# Side-chain replacements in a nanobody directed at a Nocardioides winged helix-turn-helix protein

Target sequence: MIEVQDVRLDPDGRRAWRGEEEITFSRKEFDLVHALIARAGDIVTREELMRDVWHASFWTSSKTIDVHLGWVRRKLGDDSRRPHLISTIRGKGLRFETR

Starting nanobody (VHH) sequence: QVQLQESGGGLVQPGGSLRLSCAASGSTSGINFMGWYRQAPGKQRELVAAISGGTDIYYADSVKGRFTISRDNAKNTVYLQMNSLKPEDTAVYYCTAEDDDTNPNYWGQGTQVTVSS

The two are predicted to dock like this:
């Protein structure tokens, strides 16, 4: 069980919560959140995400990260313009915020 | 295991239209995300359009307003309606689906779309 802010993730059960509400993620949405929250406070690069979540070769563009992130933010209730949970760090990657 | 079969590609003049289909067969109950990538020679595969959960839809900026993705859940088929085609849309178009928690996406074999005068 991983908990950061009011987000909880159970990697073994593949379950997630925001506060008291259970959130249903697709498999890639779950894996994206898992990759970020396990390294909360750190920047995870787009290259790391494509390798670790999508298992993709360098021939595949990383735009799918942004697509899945948009859906993740909506399900978590995170503001895409001023995110409180998952930030885009321009030119570097993504970060699950600790505060 | 899931098999994806694309159809509907071909040669078309600029400004023309094509409709691609991708039928999923096999153990499809876990398929939530379906979409279309395209790959031009010497370029990365780029995500063109995707649909997830029935109503979550994405389009690449280069195709917004010209392409429409739709899904028939009863047939496990995703469609890409491509209007106002441009030479820049020339590529092999691949259907993809996401299902497995530990492995790459399912992919079709691809269908060629060629837009030239």
């Amino acid at each position: 069980m991983i908990e950061v802010q009011d987000v909880r993730l159970d990697p073994d059960g593949r379950r997630a919560w925001r506060g008291e509400e259970e959130i249903t993620f697709s498999r890639k949405e779950f894996d994206l959140v898992h990759a970020l929250i396990a390294r909360a406070g750190d920047i995870v690069t787009r290259e790391e995400l494509m390798r670790d979540v999508w298992h993709a070769s360098f021939w595949t563009s990383s735009k799918t990260i942004d697509v899945h992130l948009g859906w993740v933010r909506r399900k978590l209730g995170d503001d895409s313009r001023r995110p409180h949970l998952i930030s885009t760090i321009r030119g570097k990657g993504l970060r699950f915020e600790t505060r | 295991q899931v098999q994806l079969q694309e159809s509907g590609g071909g040669l078309v003049q600029p400004g023309g239209s094509l409709r691609l289909s991708c039928a999923a067969s096999g153990s499809t109950s876990g398929i939530n995300f379906m979409g279309w990538y395209r790959q031009a020679p010497g370029k990365q595969r780029e995500l063109v359009a995707a649909i997830s959960g029935g109503t979550d839809i994405y389009y690449a900026d280069s195709v917004k307003g010209r392409f429409t993705i739709s899904r028939d859940n009863a047939k496990n088929t995703v469609y890409l309606q491509m209007n106002s085609l441009k030479p820049e849309d020339t590529a092999v178009y691949y259907c993809t689906a996401e299902d497995d928690d530990t492995n790459p996406n399912y992919w079709g074999q691809g269908t060629q779309v060629t837009v030239s005068s």

The target was a winged helix-turn-helix domain-containing protein from an unclassified Nocardioides, and the sequence may represent a single domain of it. Residues are numbered sequentially along each chain, not by an antibody convention. All structures and outcomes described here were computed, and none was tested by experiment.

The site comprised helical target residues R27 to E29, D31, V53, W54, K63, T64, V67, H68, W71, R74 and K75, together with loop residues S26, H55 and F58 to S61. In the starting model, binder F33 in CDR1 lay against target H68 and W71. From CDR2, S52 and D56 also met W71, D56 formed a salt bridge with R74, and Y58 rested on K63 and V67. From CDR3, E98 lay against K28 and hydrogen-bonded to W54 and H68, while N103 made a backbone hydrogen bond to K28. Framework residues Y37, Q44 and R45 engaged the target's F58 to S61 loop, and L47 touched V67.

Each candidate was compared with the parent sequence, meaning the best design at that point. Every replacement was in the binder.

## D101E

The D101E change was predicted to be neutral for binding. This CDR3 residue only grazed target R27, whether as aspartate or as the longer glutamate, which suggested a peripheral position. Binder N105 gained a hydrogen bond to the backbone of target W54 without evident benefit, and the parent sequence was kept.

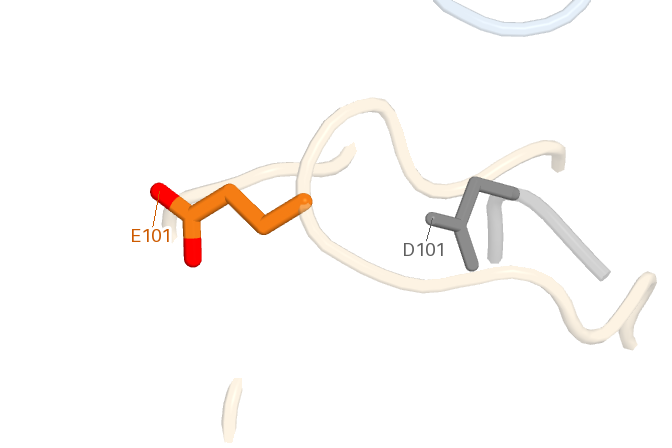
D101E, with the old binder laid onto the new pose and no target residue near enough to draw; in the close-ups, old side chains are gray, new ones orange and target residues blue. Each close-up shows one of several predicted models, with close polar atoms joined by dashes; the description keeps to bonds found in a majority of the models.

## N32R

Swapping in N32R left the nanobody a far weaker predicted binder. N32, in CDR1, had made only marginal contact with target S26, and the arginine variant could not be placed reliably on the target. A long cation may have been unwelcome near the basic R27 and K28, but no contacts were available to confirm this. The replacement was discarded.

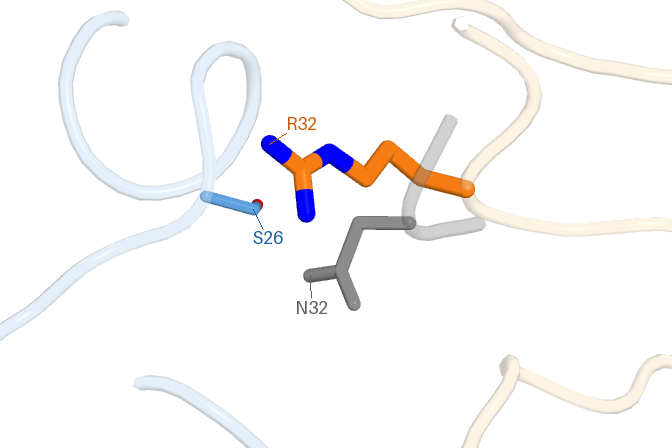
N32R, shown with target S26.

## D99Y

The D99Y variant was expected to bind much more weakly than the parent sequence. D99, in CDR3, had only brushed target R27, yet tyrosine left the complex without a dependable model. So slight a contact did not explain the loss, which may have reflected the removal of negative charge or a disturbed loop shape. D99 was retained.

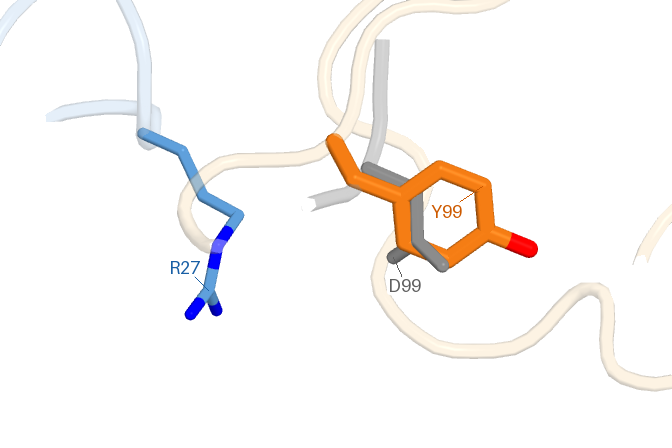
D99Y, with the variant laid onto the earlier design's pose, shown with target R27.

## F33G + S52H

Together, F33G + S52H made the nanobody bind far worse in the prediction. Binder F33 had covered target H68 and W71, and S52 had also touched W71; the variant had no trustworthy binding geometry. Glycine removed an aromatic ring while histidine added bulk beside the same tryptophan. Either could have been responsible, and neither was carried forward.

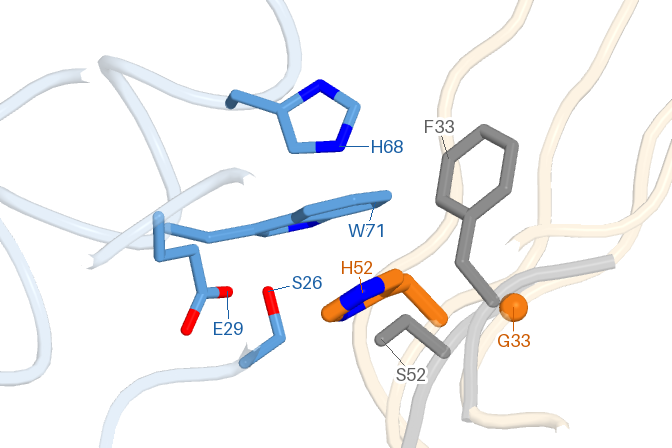
F33G + S52H, shown with target S26, E29, H68 and W71.

## P104E

For P104E, the model indicated improved binding. The CDR3 proline had lightly touched target W54 and H55, whereas the glutamate made no persistent contact. The gains appeared in its neighbours: binder N103 settled against target R27, and N105 hydrogen-bonded to K28 and the backbone of W54. Removing proline may have let the loop adjust, and the added negative charge may have suited this basic region. The candidate became the parent sequence.

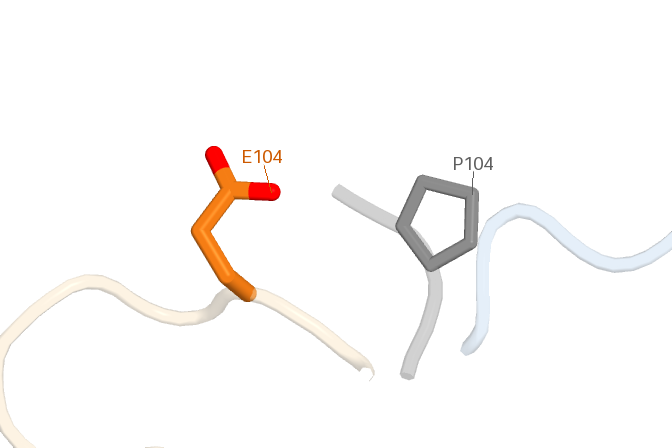
P104E, with the old binder laid onto the new pose and no target residue near enough to draw.

## S52Q + N105D

After S52Q + N105D, the predicted affinity was higher. In CDR2, Q52 preserved the contact with target W71 and reached E29 with a hydrogen bond that the shorter serine had not made. In CDR3, D105 formed a salt bridge with K28 in place of the asparagine's hydrogen bonds to K28 and W54.

In the framework, binder R45 gained contact with target T60, while Q44 lost its contacts with F58 and W59, and R45 its backbone bond to W59. Both replacements offered plausible benefits, but their contributions could not be separated. Both entered the parent sequence.

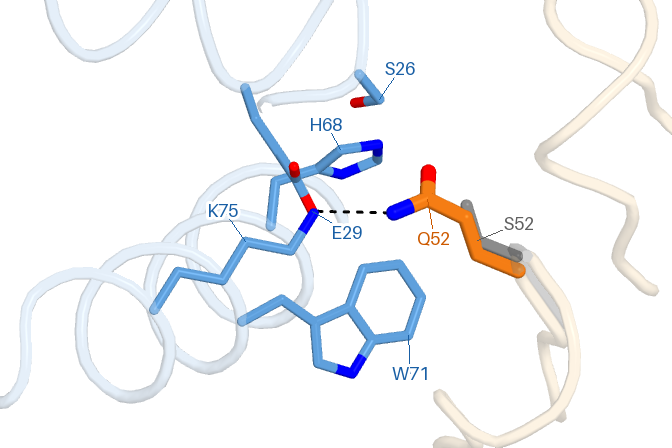
S52Q from the S52Q + N105D candidate, shown with target S26, E29, H68, W71 and K75.

## Q52Y

The Q52Y change severely hurt predicted binding. Tyrosine lay against target S26 and W71 but gave up the hydrogen bond to E29. Binder D100 also lost contact with S26, and D56 moved away from the like-charged E29. The rigid ring seemed to fit this space less well than a flexible amide, and Q52 was kept.

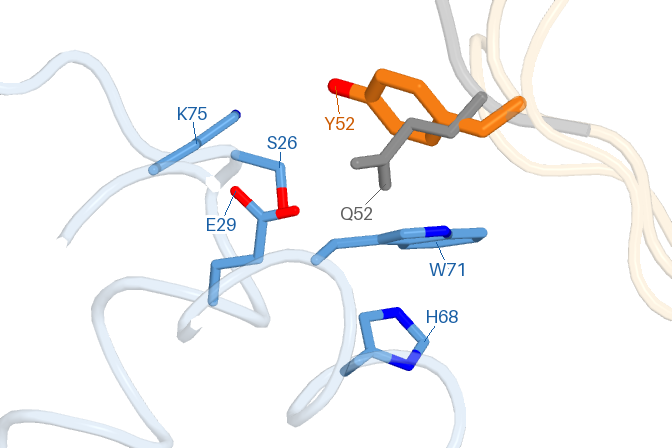
Q52Y, shown with target S26, E29, H68, W71 and K75.

## E98S

Swapping in E98S gave an about equally good binder in the model. Serine lost the glutamate's hydrogen bonds to target W54 and H68 and scarcely reached K28. Meanwhile, binder Q44 and R45 recovered their contacts with target F58 and W59, and R45 left T60. Either this compensated, or the E98 bonds contributed less than their appearance suggested. The parent sequence was unchanged.

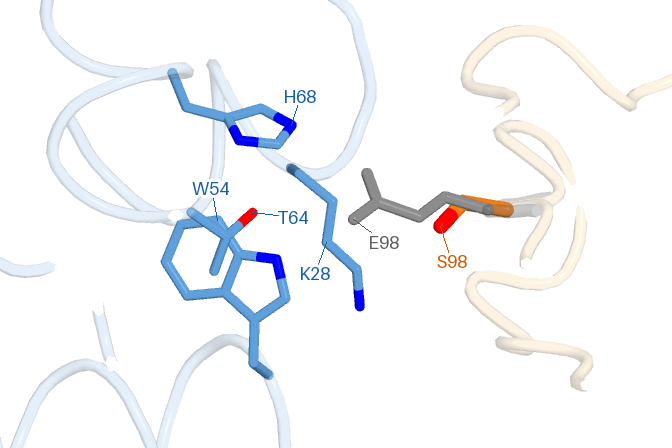
E98S, shown with target K28, W54, T64 and H68.

## E98D

The E98D variant was expected to bind on a par with the parent sequence. The shorter acid exchanged the hydrogen bonds to target W54 and H68 for a salt bridge with K28. Among other shifts, binder N103 lost its hydrogen bond to K28 and Q52 gained one to S26. Together with the serine result, this suggested that position 98 tolerated several polar side chains. E98 remained.

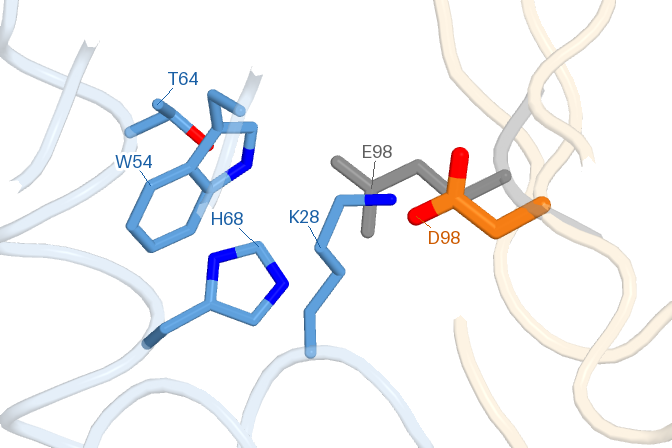
E98D, shown with target K28, W54, T64 and H68.

## N103Y

N103Y made the nanobody bind worse, according to the prediction. In the parent sequence, N103 lay against target R27 and hydrogen-bonded to K28 and H55. Tyrosine kept only the R27 contact, and a new backbone hydrogen bond from binder D99 to R27 evidently did not compensate. The position appeared to need a compact hydrogen-bonding group, and the candidate was set aside.

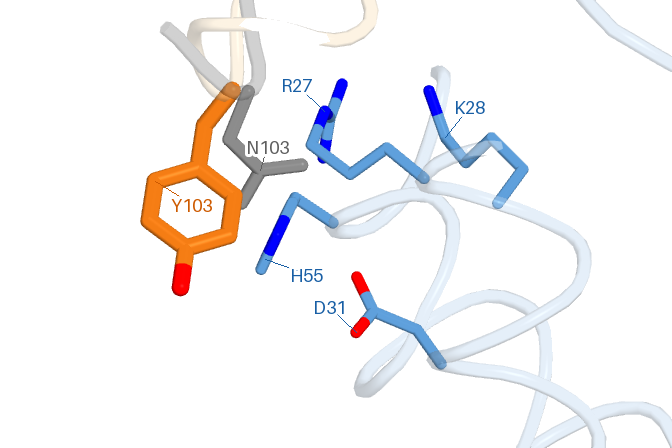
N103Y, shown with target R27, K28, D31 and H55.

## N103D

For N103D, the calculation indicated improved binding. Aspartate, similar in size to asparagine, kept the hydrogen bond to target H55 and formed a salt bridge with K28. This apparently outweighed the loss of contact with R27 and the proximity of the like-charged D31. Binder Q44 and R45 also regained their contacts with target F58 and W59, although the same shift had accompanied the neutral E98S. The candidate became the parent sequence.

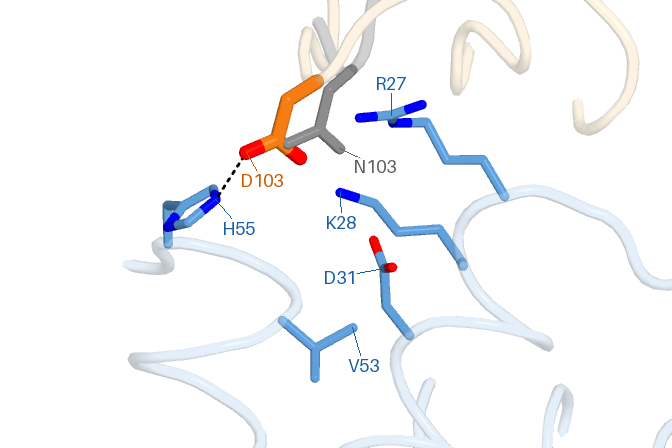
N103D, shown with target R27, K28, D31, V53 and H55.

## Y58I

After Y58I, the computed affinity was much lower. The CDR2 tyrosine had spanned target K63 and V67. Isoleucine kept V67 and touched W71 but no longer met K63, and binder L47 lost contact with target T64. A broad ring probably covered this stretch of helix in a way that a short, branched side chain could not. Y58 was retained.

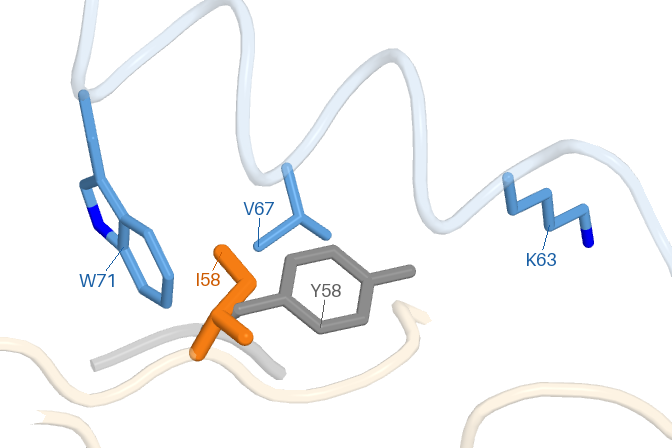
Y58I, shown with target K63, V67 and W71.

## D101E in the updated parent sequence

The D101E change was again neutral for predicted binding. Despite the newly acidic neighbours at binder positions 103 to 105, either side chain merely skimmed target R27, and no other contact changed. The replacement was not adopted.

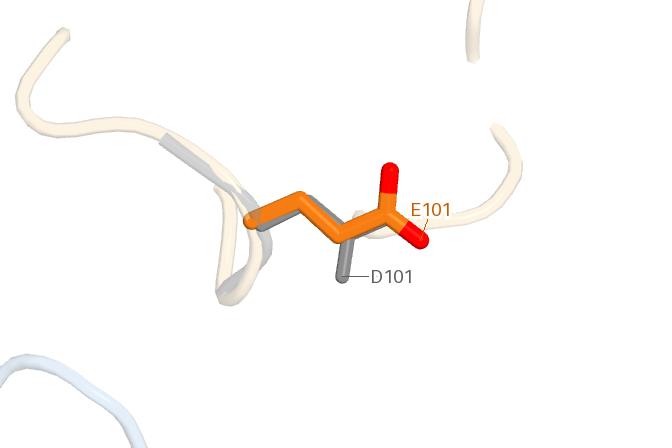
D101E, with no target residue near enough to draw.

## Q52N + D100L

Swapping in Q52N + D100L produced a far weaker predicted binder. Q52 had linked target E29 and W71, while D100, in CDR3, had lain against S26 and R27 and hydrogen-bonded to the R27 backbone. The variant could not be positioned with confidence. Asparagine may have been too short to reach E29, and leucine removed an acid beside a basic patch, but neither replacement was tested alone. Both were discarded.

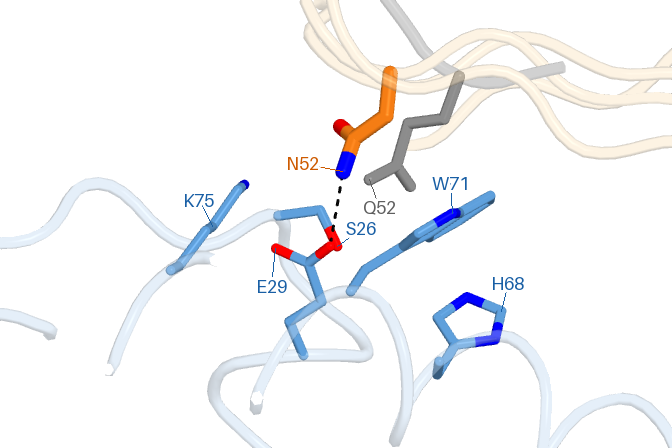
Q52N from the Q52N + D100L candidate, shown with target S26, E29, H68, W71 and K75.

## Q52R + I57T

The Q52R + I57T variant was expected to bind more weakly than the parent sequence. R52 formed a salt bridge with target E29 and stayed against W71, but brought positive charge close to R74 and K75. I57 had made slight contact with W71, which threonine did not sustain. Binder L47 and D100 also lost contact with target V67 and R27, respectively. Repulsion may have offset the new salt bridge, although I57T could also have contributed. Neither replacement was kept.

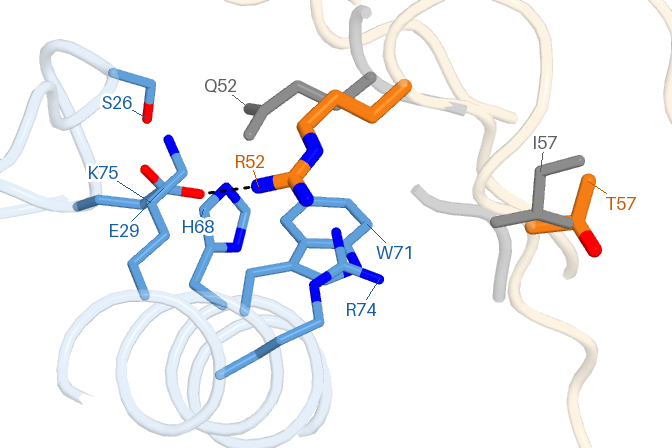
Q52R + I57T, shown with target S26, E29, H68, W71, R74 and K75.

## D56E

With D56E, the modelled nanobody bound about as well as before. Glutamate remained against target W71 and near the like-charged E29, but lacked the aspartate's salt bridge with R74. That bridge therefore seemed to contribute little. The parent sequence was left as it stood.

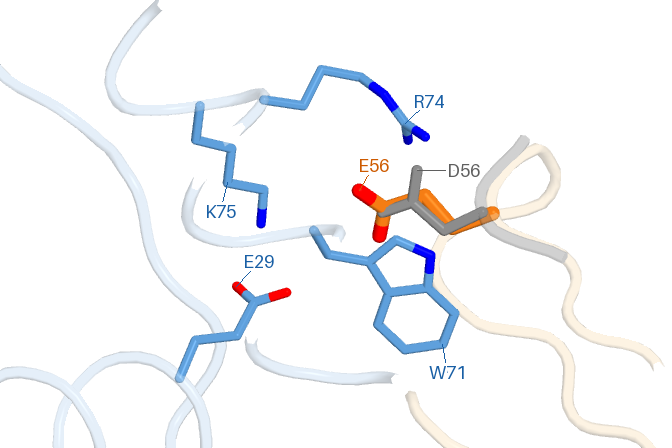
D56E, shown with target E29, W71, R74 and K75.

## The resulting design

Best sequence overall: QVQLQESGGGLVQPGGSLRLSCAASGSTSGINFMGWYRQAPGKQRELVAAIQGGTDIYYADSVKGRFTISRDNAKNTVYLQMNSLKPEDTAVYYCTAEDDDTDEDYWGQGTQVTVSS

This design carried S52Q + N103D + P104E + N105D. It was predicted to bind far better than the starting nanobody, although confidence in its modelled interface was only moderate.

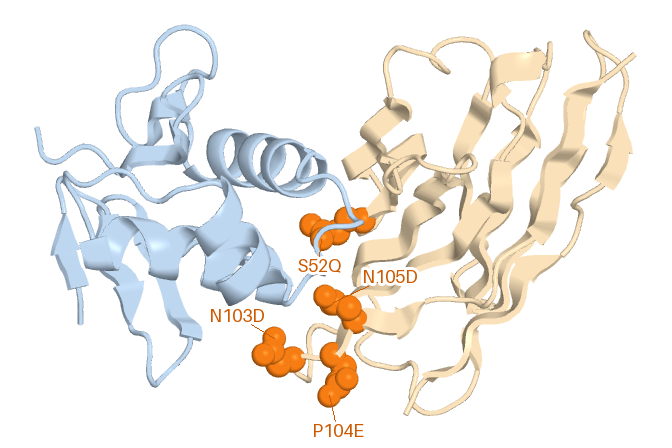
The final complex, with the target in pale blue, the binder in pale orange and the side chains that differ from the start as orange spheres.

## What the predictions favored at this site

Around target R27, K28 and H55, the predictions favored an acidic CDR3. Aspartates at binder positions 103 and 105 paired with K28, with the benefit isolated only for 103, and glutamate was preferred to proline at 104 despite making no steady contact. Candidates that put tyrosine at 99 or 103, or leucine at 100 alongside Q52N, fared worse. Positions 56, 98 and 101 tolerated the polar replacements tried, without gain.

Along the target helix from K63 to K75, the predictions favored tyrosine over isoleucine at binder position 58. The best design also kept F33 against H68 and W71, although that ring was never replaced on its own. Position 52 appeared best served by glutamine, an uncharged, flexible side chain able to reach E29 while resting on W71. Framework residues Y37, Q44, R45 and L47 completed the interface but were not varied. The predictions argued against tyrosine at 52 and arginine at 32 and, less conclusively, against histidine, asparagine or arginine at 52.